Mutating a minibinder against a Pseudomonas antitoxin

The starting design was a 94-residue minibinder that rested its second and third helices, and the loop between them, against an antitoxin Xre/MbcA/ParS-like toxin-binding domain-containing protein from Pseudomonas. All structures and effects on binding here were computed from predicted interfaces, not measured.

Target sequence: MAKPHARPVHRQSGASLLRSTLSPDQHDRYLEVLDAAKSLFGGDLDAALHWLSCPLKAFGGKAPAAMVTTRLETDTAIELIRRLEHGFVA

Starting design: EVIRVEDGEVYIEAESPEELFEDFVEAVRRLLEENGASEELRERTYDRLREFLEALEEMAEDNPRILENMIILVRRFLRRLLILIEEDKARRAQ

In silico complex, binder last:
Amino acid sequence: MAKPHARPVHRQSGASLLRSTLSPDQHDRYLEVLDAAKSLFGGDLDAALHWLSCPLKAFGGKAPAAMVTTRLETDTAIELIRRLEHGFVA
Amino acid sequence: EVIRVEDGEVYIEAESPEELFEDFVEAVRRLLEENGASEELRERTYDRLREFLEALEEMAEDNPRILENMIILVRRFLRRLLILIEEDKARRAQ
Repeated sequence: MAKPHARPVHRQSGASLLRSTLSPDQHDRYLEVLDAAKSLFGGDLDAALHWLSCPLKAFGGKAPAAMVTTRLETDTAIELIRRLEHGFVA
Repeated sequence: EVIRVEDGEVYIEAESPEELFEDFVEAVRRLLEENGASEELRERTYDRLREFLEALEEMAEDNPRILENMIILVRRFLRRLLILIEEDKARRAQ
């Protein structure tokens, strides 16, 4: 029997749902970061979700998706996104 | 080289972050020079380039797909610069 089943490549949507153990505030902060990342990547959700999963040294080894524990962490992630996007948006 | 700008479109074929980074800075310089960019546009562009490069370095470490991310972001930067260059030309022609 061959292995004919297709595998989804949609890595991050399930991870976002699994993180539904977040408090309501943390979930809202995650959505803020997701919206900012999606805008940064021109609406490319796959690129945004991929980057959101990548641990960054600037975030002490946390992925941007995990920067939701405090308001300060979330603002830090959004500020990085803004610096990457800033410059040509009036 | 790894960045080509043709007919208002940006094409990127870099094989490493270092290669892309070097050609990106040169591409910005070349676009501004070849189009006679005003001093205001040049100053604004280099200020934003500095901030952008600093932010890229902050996102780069421990990101196994950084090249793919950089390509998307560099293309966006250059496309926006091309728009500003055309606006700058229109103002100078007035």

Binder residues F52, A55, L56, M59 and L73 gathered around the target's L84, while T45, R48, F77 and others met the target's F88. At the edges, binder E58 formed a salt bridge with target R83, and binder R76 hydrogen-bonded to the backbone of target S39 and L40. Below, residues belong to the binder unless marked as the target's.

1. The mutant carrying T45I and R48S was predicted to bind less strongly than the starting design. Both helix 2 residues had leaned on target F88. The mutant could not be placed reliably, so its contacts and the cause of the decline remained uncertain.

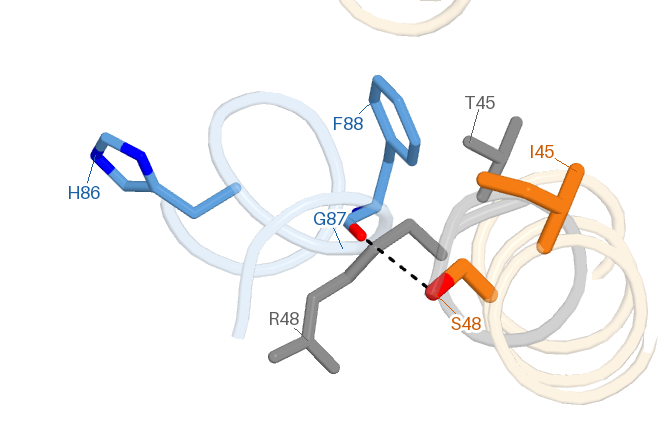
T45I and R48S beside target H86, G87 and F88, with old side chains in gray, new ones in orange and target residues in blue. In every panel, a dashed line is a polar contact in that particular model; the text counts only contacts that most of the models share.

2. With R44Y and M59K, predicted affinity decreased. On helix 2, R44 had only grazed target G87 and F88, whereas M59 had nestled against target W51 and L84. A charge in that greasy spot may have been costly, but no dependable pose emerged to check this.

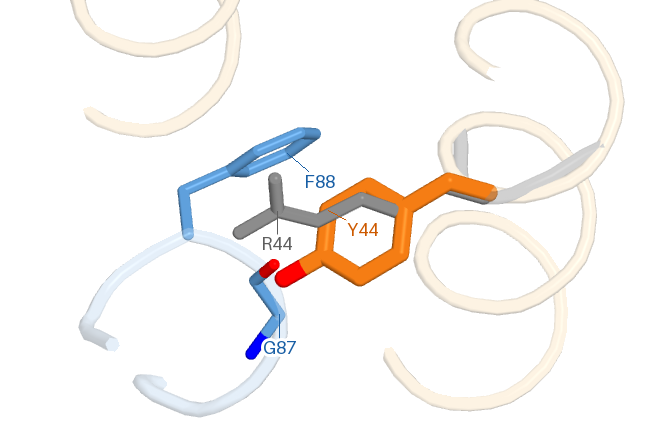
R44Y near target G87 and F88, with the mutant laid onto the earlier design's pose.

3. For modelled binding, R48A with E58D was inconsequential. A48 touched target G87 and F88, and the shorter D58 kept the salt bridge to target R83 while losing target L80. The starting design remained the running best.

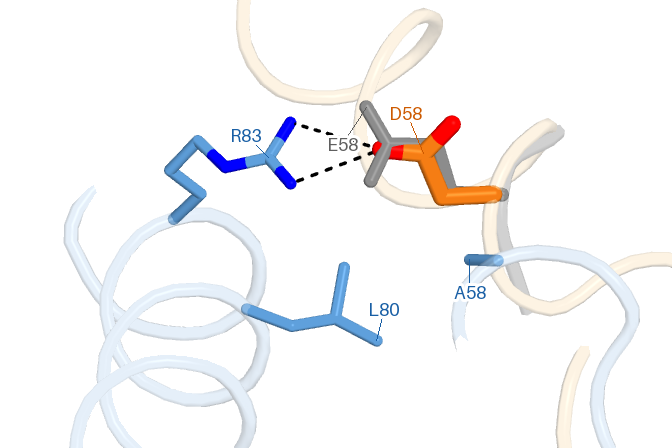
E58D with target A58, L80 and R83.

4. The M59Q mutant was expected to bind less strongly than the running best. Its position on the target was uncertain. Glutamine is close to methionine in size but polar, which suggested that the patch formed by target W51 and L84 preferred a hydrophobic partner.

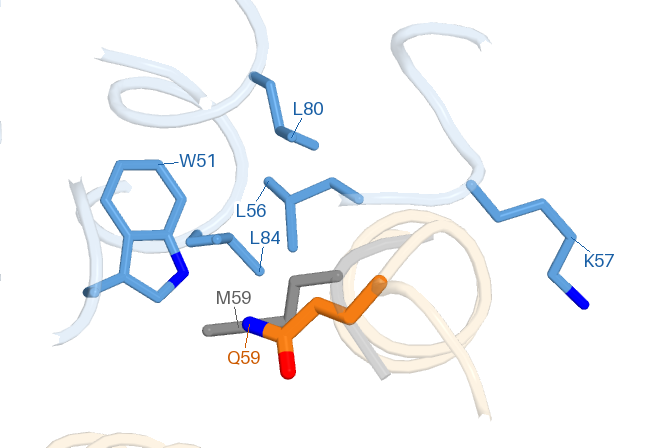
M59Q among target W51, L56, K57, L80 and L84.

5. As a result of N69D, predicted affinity rose greatly. On helix 3, the asparagine had touched target F41; the aspartate kept that contact, reached target W51 and hydrogen-bonded to target H50. A carboxylate is a good acceptor for histidine, which plausibly explained the gain. N69D was carried forward in the new running best.

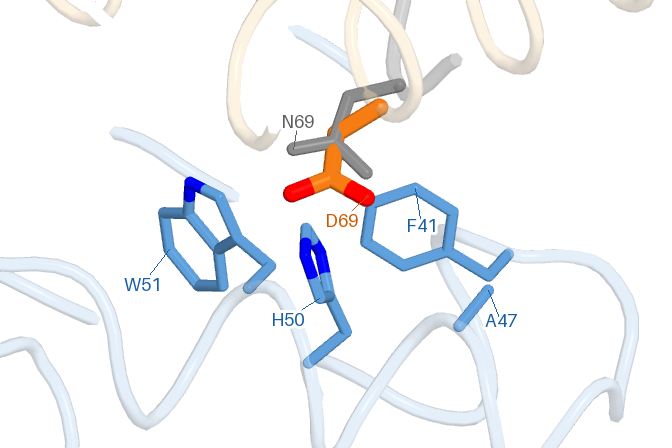
N69D with target F41, A47, H50 and W51.

6. For computed binding, R48F with E58Q was very harmful. F48 settled against target F88, but F52, L73 and R76 lost their contacts with that ring. Meanwhile, neutral Q58 gave up target L80 and the salt bridge to target R83. Either mutation could have been responsible.

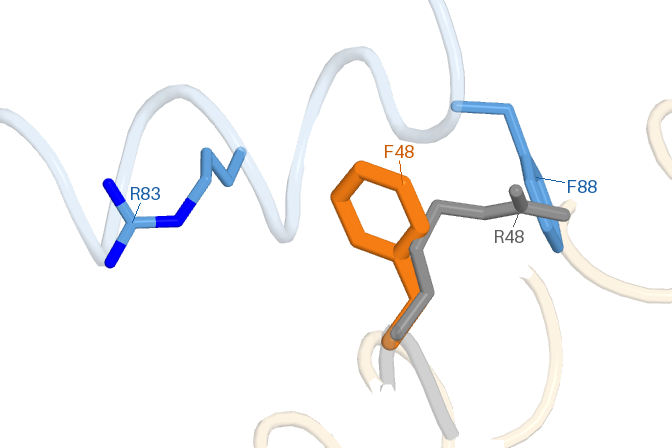
R48F near target R83 and F88, with the old binder laid onto the new pose.

7. The F52W mutant was predicted to bind far less strongly than the running best. This helix 2 position kept target L84 and F88, and added target G87 and a hydrogen bond to the target's L84 backbone. However, R76 lost its bond to target S39. The larger ring may have shifted the fit, though the contacts hardly explained so large a drop.

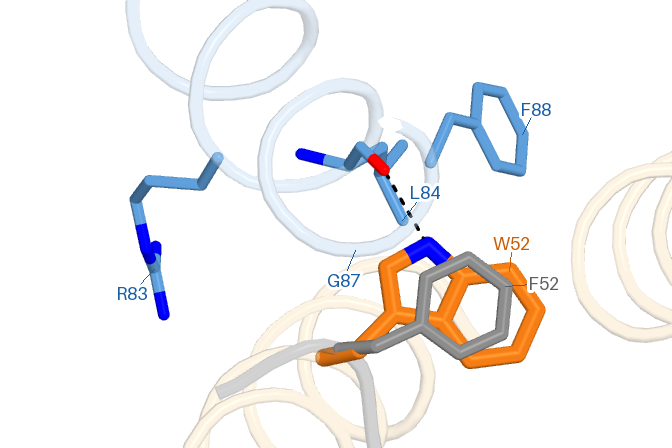
F52W with target R83, L84, G87 and F88.

8. With A55L and R65L, modelled affinity held. L55 added target L80 to alanine's contacts with target R83 and L84, while L65, on helix 3, lost arginine's hydrogen bond to target H50. E51 replaced E58 as the salt-bridge partner of target R83. Gains and losses may have cancelled, and neither mutation was kept.

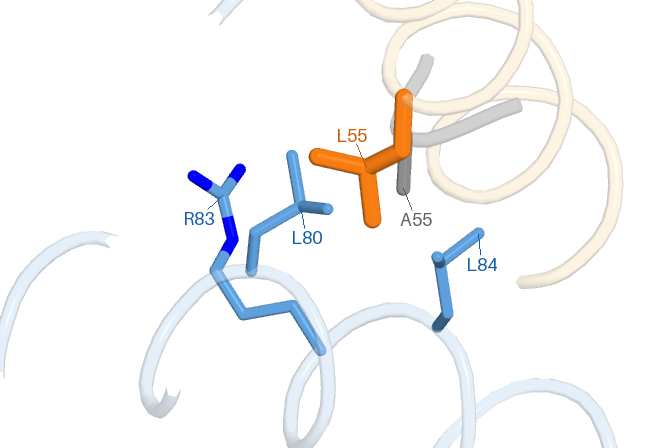
A55L beside target L80, R83 and L84.

9. For predicted binding, A55S with R76E was highly damaging. S55 kept alanine's neighbors. E76 still touched target F88, but lost target F41 and the hydrogen bonds to target S39 and L40. Glutamate cannot donate to backbone carbonyls as arginine does, making it a likely cause, although the polar serine could also have contributed.

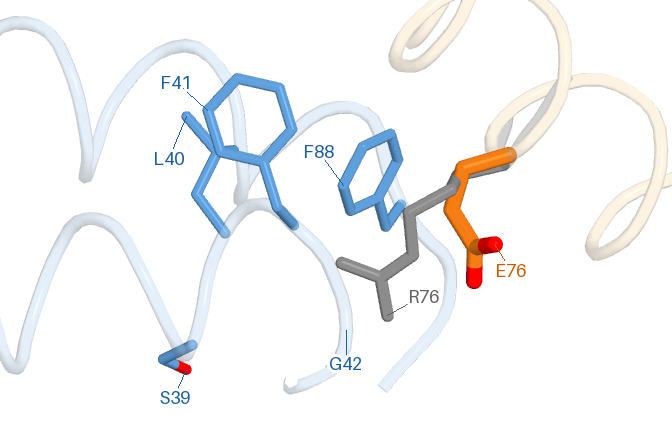
R76E with target S39, L40, F41, G42 and F88.

10. The mutant combining R65E and I66V was expected to bind about as strongly as the running best. E65 lost the hydrogen bond to target H50, and the smaller V66 kept target C54 but let go of target L56. Those lost helix 3 contacts seemed dispensable, and the running best stayed unchanged.

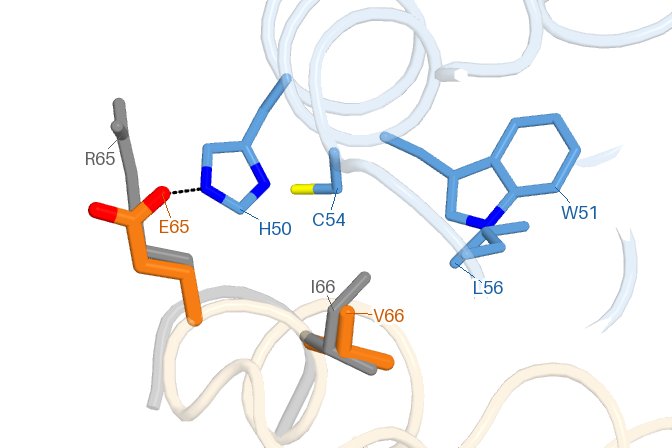
R65E and I66V with target H50, W51, C54 and L56.

11. As a result of I66F, computed affinity fell sharply. Isoleucine had rested on target C54 and L56, but phenylalanine found no stable contact. The hydrogen bonds from D69 to target H50 and from E61 to the target's K57 backbone also vanished, suggesting that the ring was too bulky here.

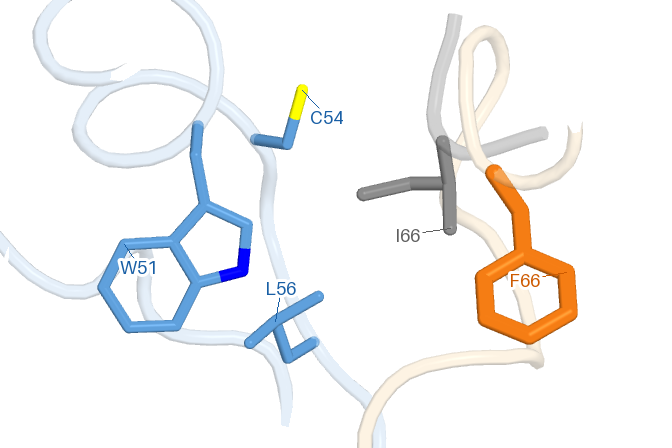
I66F near target W51, C54 and L56.

12. For modelled binding, A55Q was harmful. Glutamine still touched target R83 and L84, but E58 lost target L80 and its salt bridge to target R83, with no replacement bridge. Since leucine had been tolerated alongside R65L, polarity seemed a likelier problem than size alone.

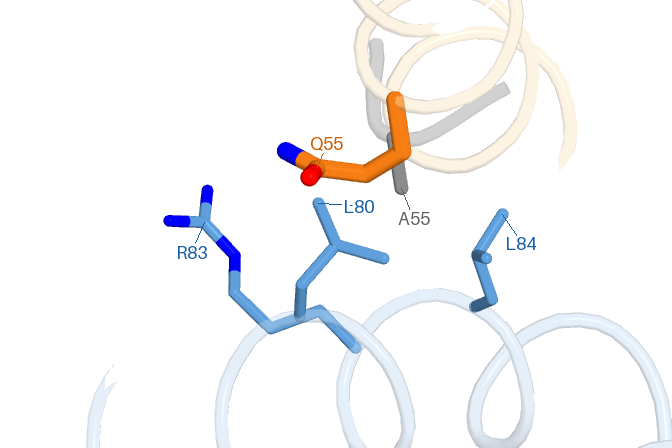
A55Q beside target L80, R83 and L84.

13. The mutant carrying D62G and I66T was predicted to bind more strongly than the running best. Loop position 62 made no lasting target contact before or after, and T66 kept target C54 while losing target L56. Nearby, E61 now used its own backbone to bond to that of target K57, and N63 gained a hydrogen bond to the backbone of target P55. Glycine's flexibility may have let the loop settle, but neither mutation was tested alone. Both joined N69D in the running best.

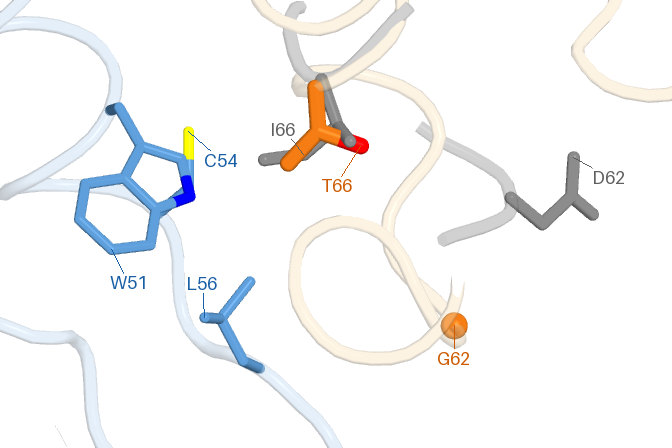
D62G and I66T with target W51, C54 and L56.

14. With E51G and R65E, expected affinity stayed level. E51, on helix 2, had merely brushed target H86, so glycine had little to lose. E65 gave up arginine's hydrogen bond to target S53, and E61 lost its backbone pairing with target K57, at no apparent cost. Neither mutation was adopted.

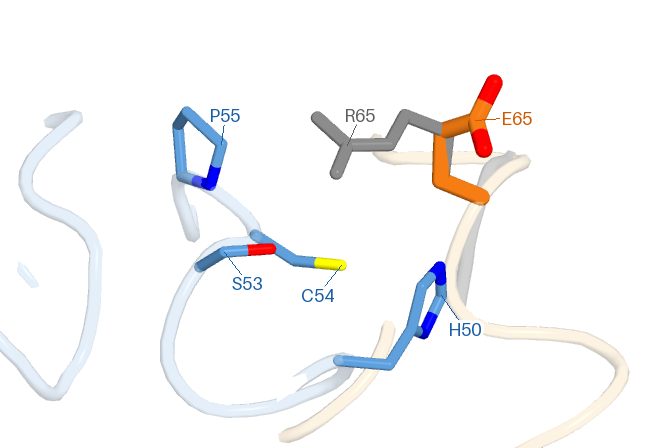
R65E near target H50, S53, C54 and P55.

15. For predicted binding, E51G with E68G made little difference. The glutamates had only skimmed target H86 and H50, respectively, and the glycines made no steady contact. Both helical positions appeared peripheral, and the running best stood.

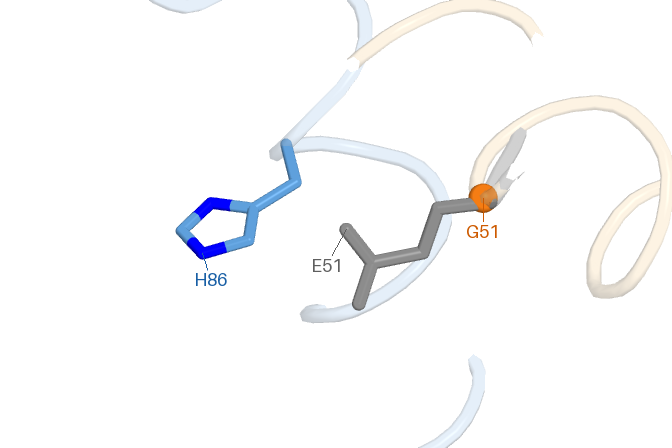
E51G beside target H86.

16. The mutant combining L73I and F77T was computed to bind about as strongly as the running best. On helix 3, I73 kept target L40 and F41 but lost target L84 and F88, while T77 kept target F88 but lost target G87. F24, T45 and R48 gained contact with target F88, perhaps compensating. The pair was not kept.

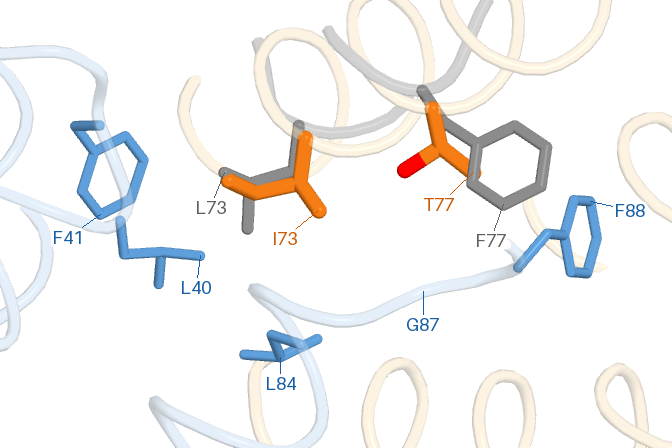
L73I and F77T with target L40, F41, L84, G87 and F88.

The best design overall carried D62G, I66T and N69D. It had a confidently modelled interface and was predicted to bind far better than the start.

Final design: EVIRVEDGEVYIEAESPEELFEDFVEAVRRLLEENGASEELRERTYDRLREFLEALEEMAEGNPRTLEDMIILVRRFLRRLLILIEEDKARRAQ

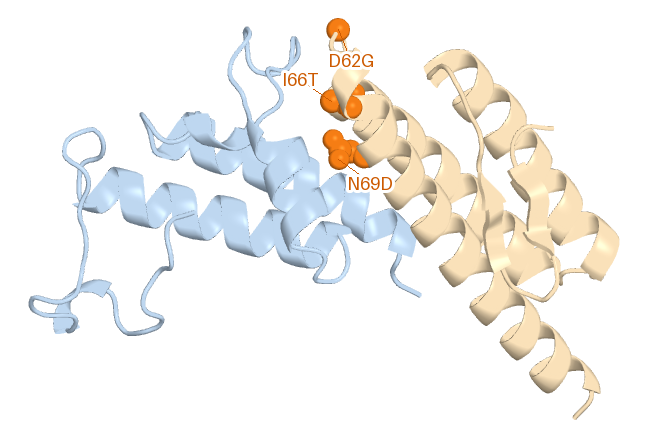
The whole final complex, with the target in pale blue, the binder in pale orange and side chains that differ from the start as orange spheres.

The predictions favored a hydrophobic center against target W51, L84 and F88: phenylalanine at binder position 52, methionine at 59 and a nonpolar residue at 55, supported by L56 and the more forgiving L73 and F77. Around it, they favored aspartate at 69 facing target H50 and, on less direct evidence, arginine at 76 for the backbone of target S39 and L40, plus an acidic partner for target R83. Near the target's loop, glycine at 62 with threonine at 66 did best, while binder positions 51, 65 and 68 tolerated change. The predictions argued against larger aromatic side chains at 52 and 66, polar ones at 55 and 59, and probably a charge reversal at 76.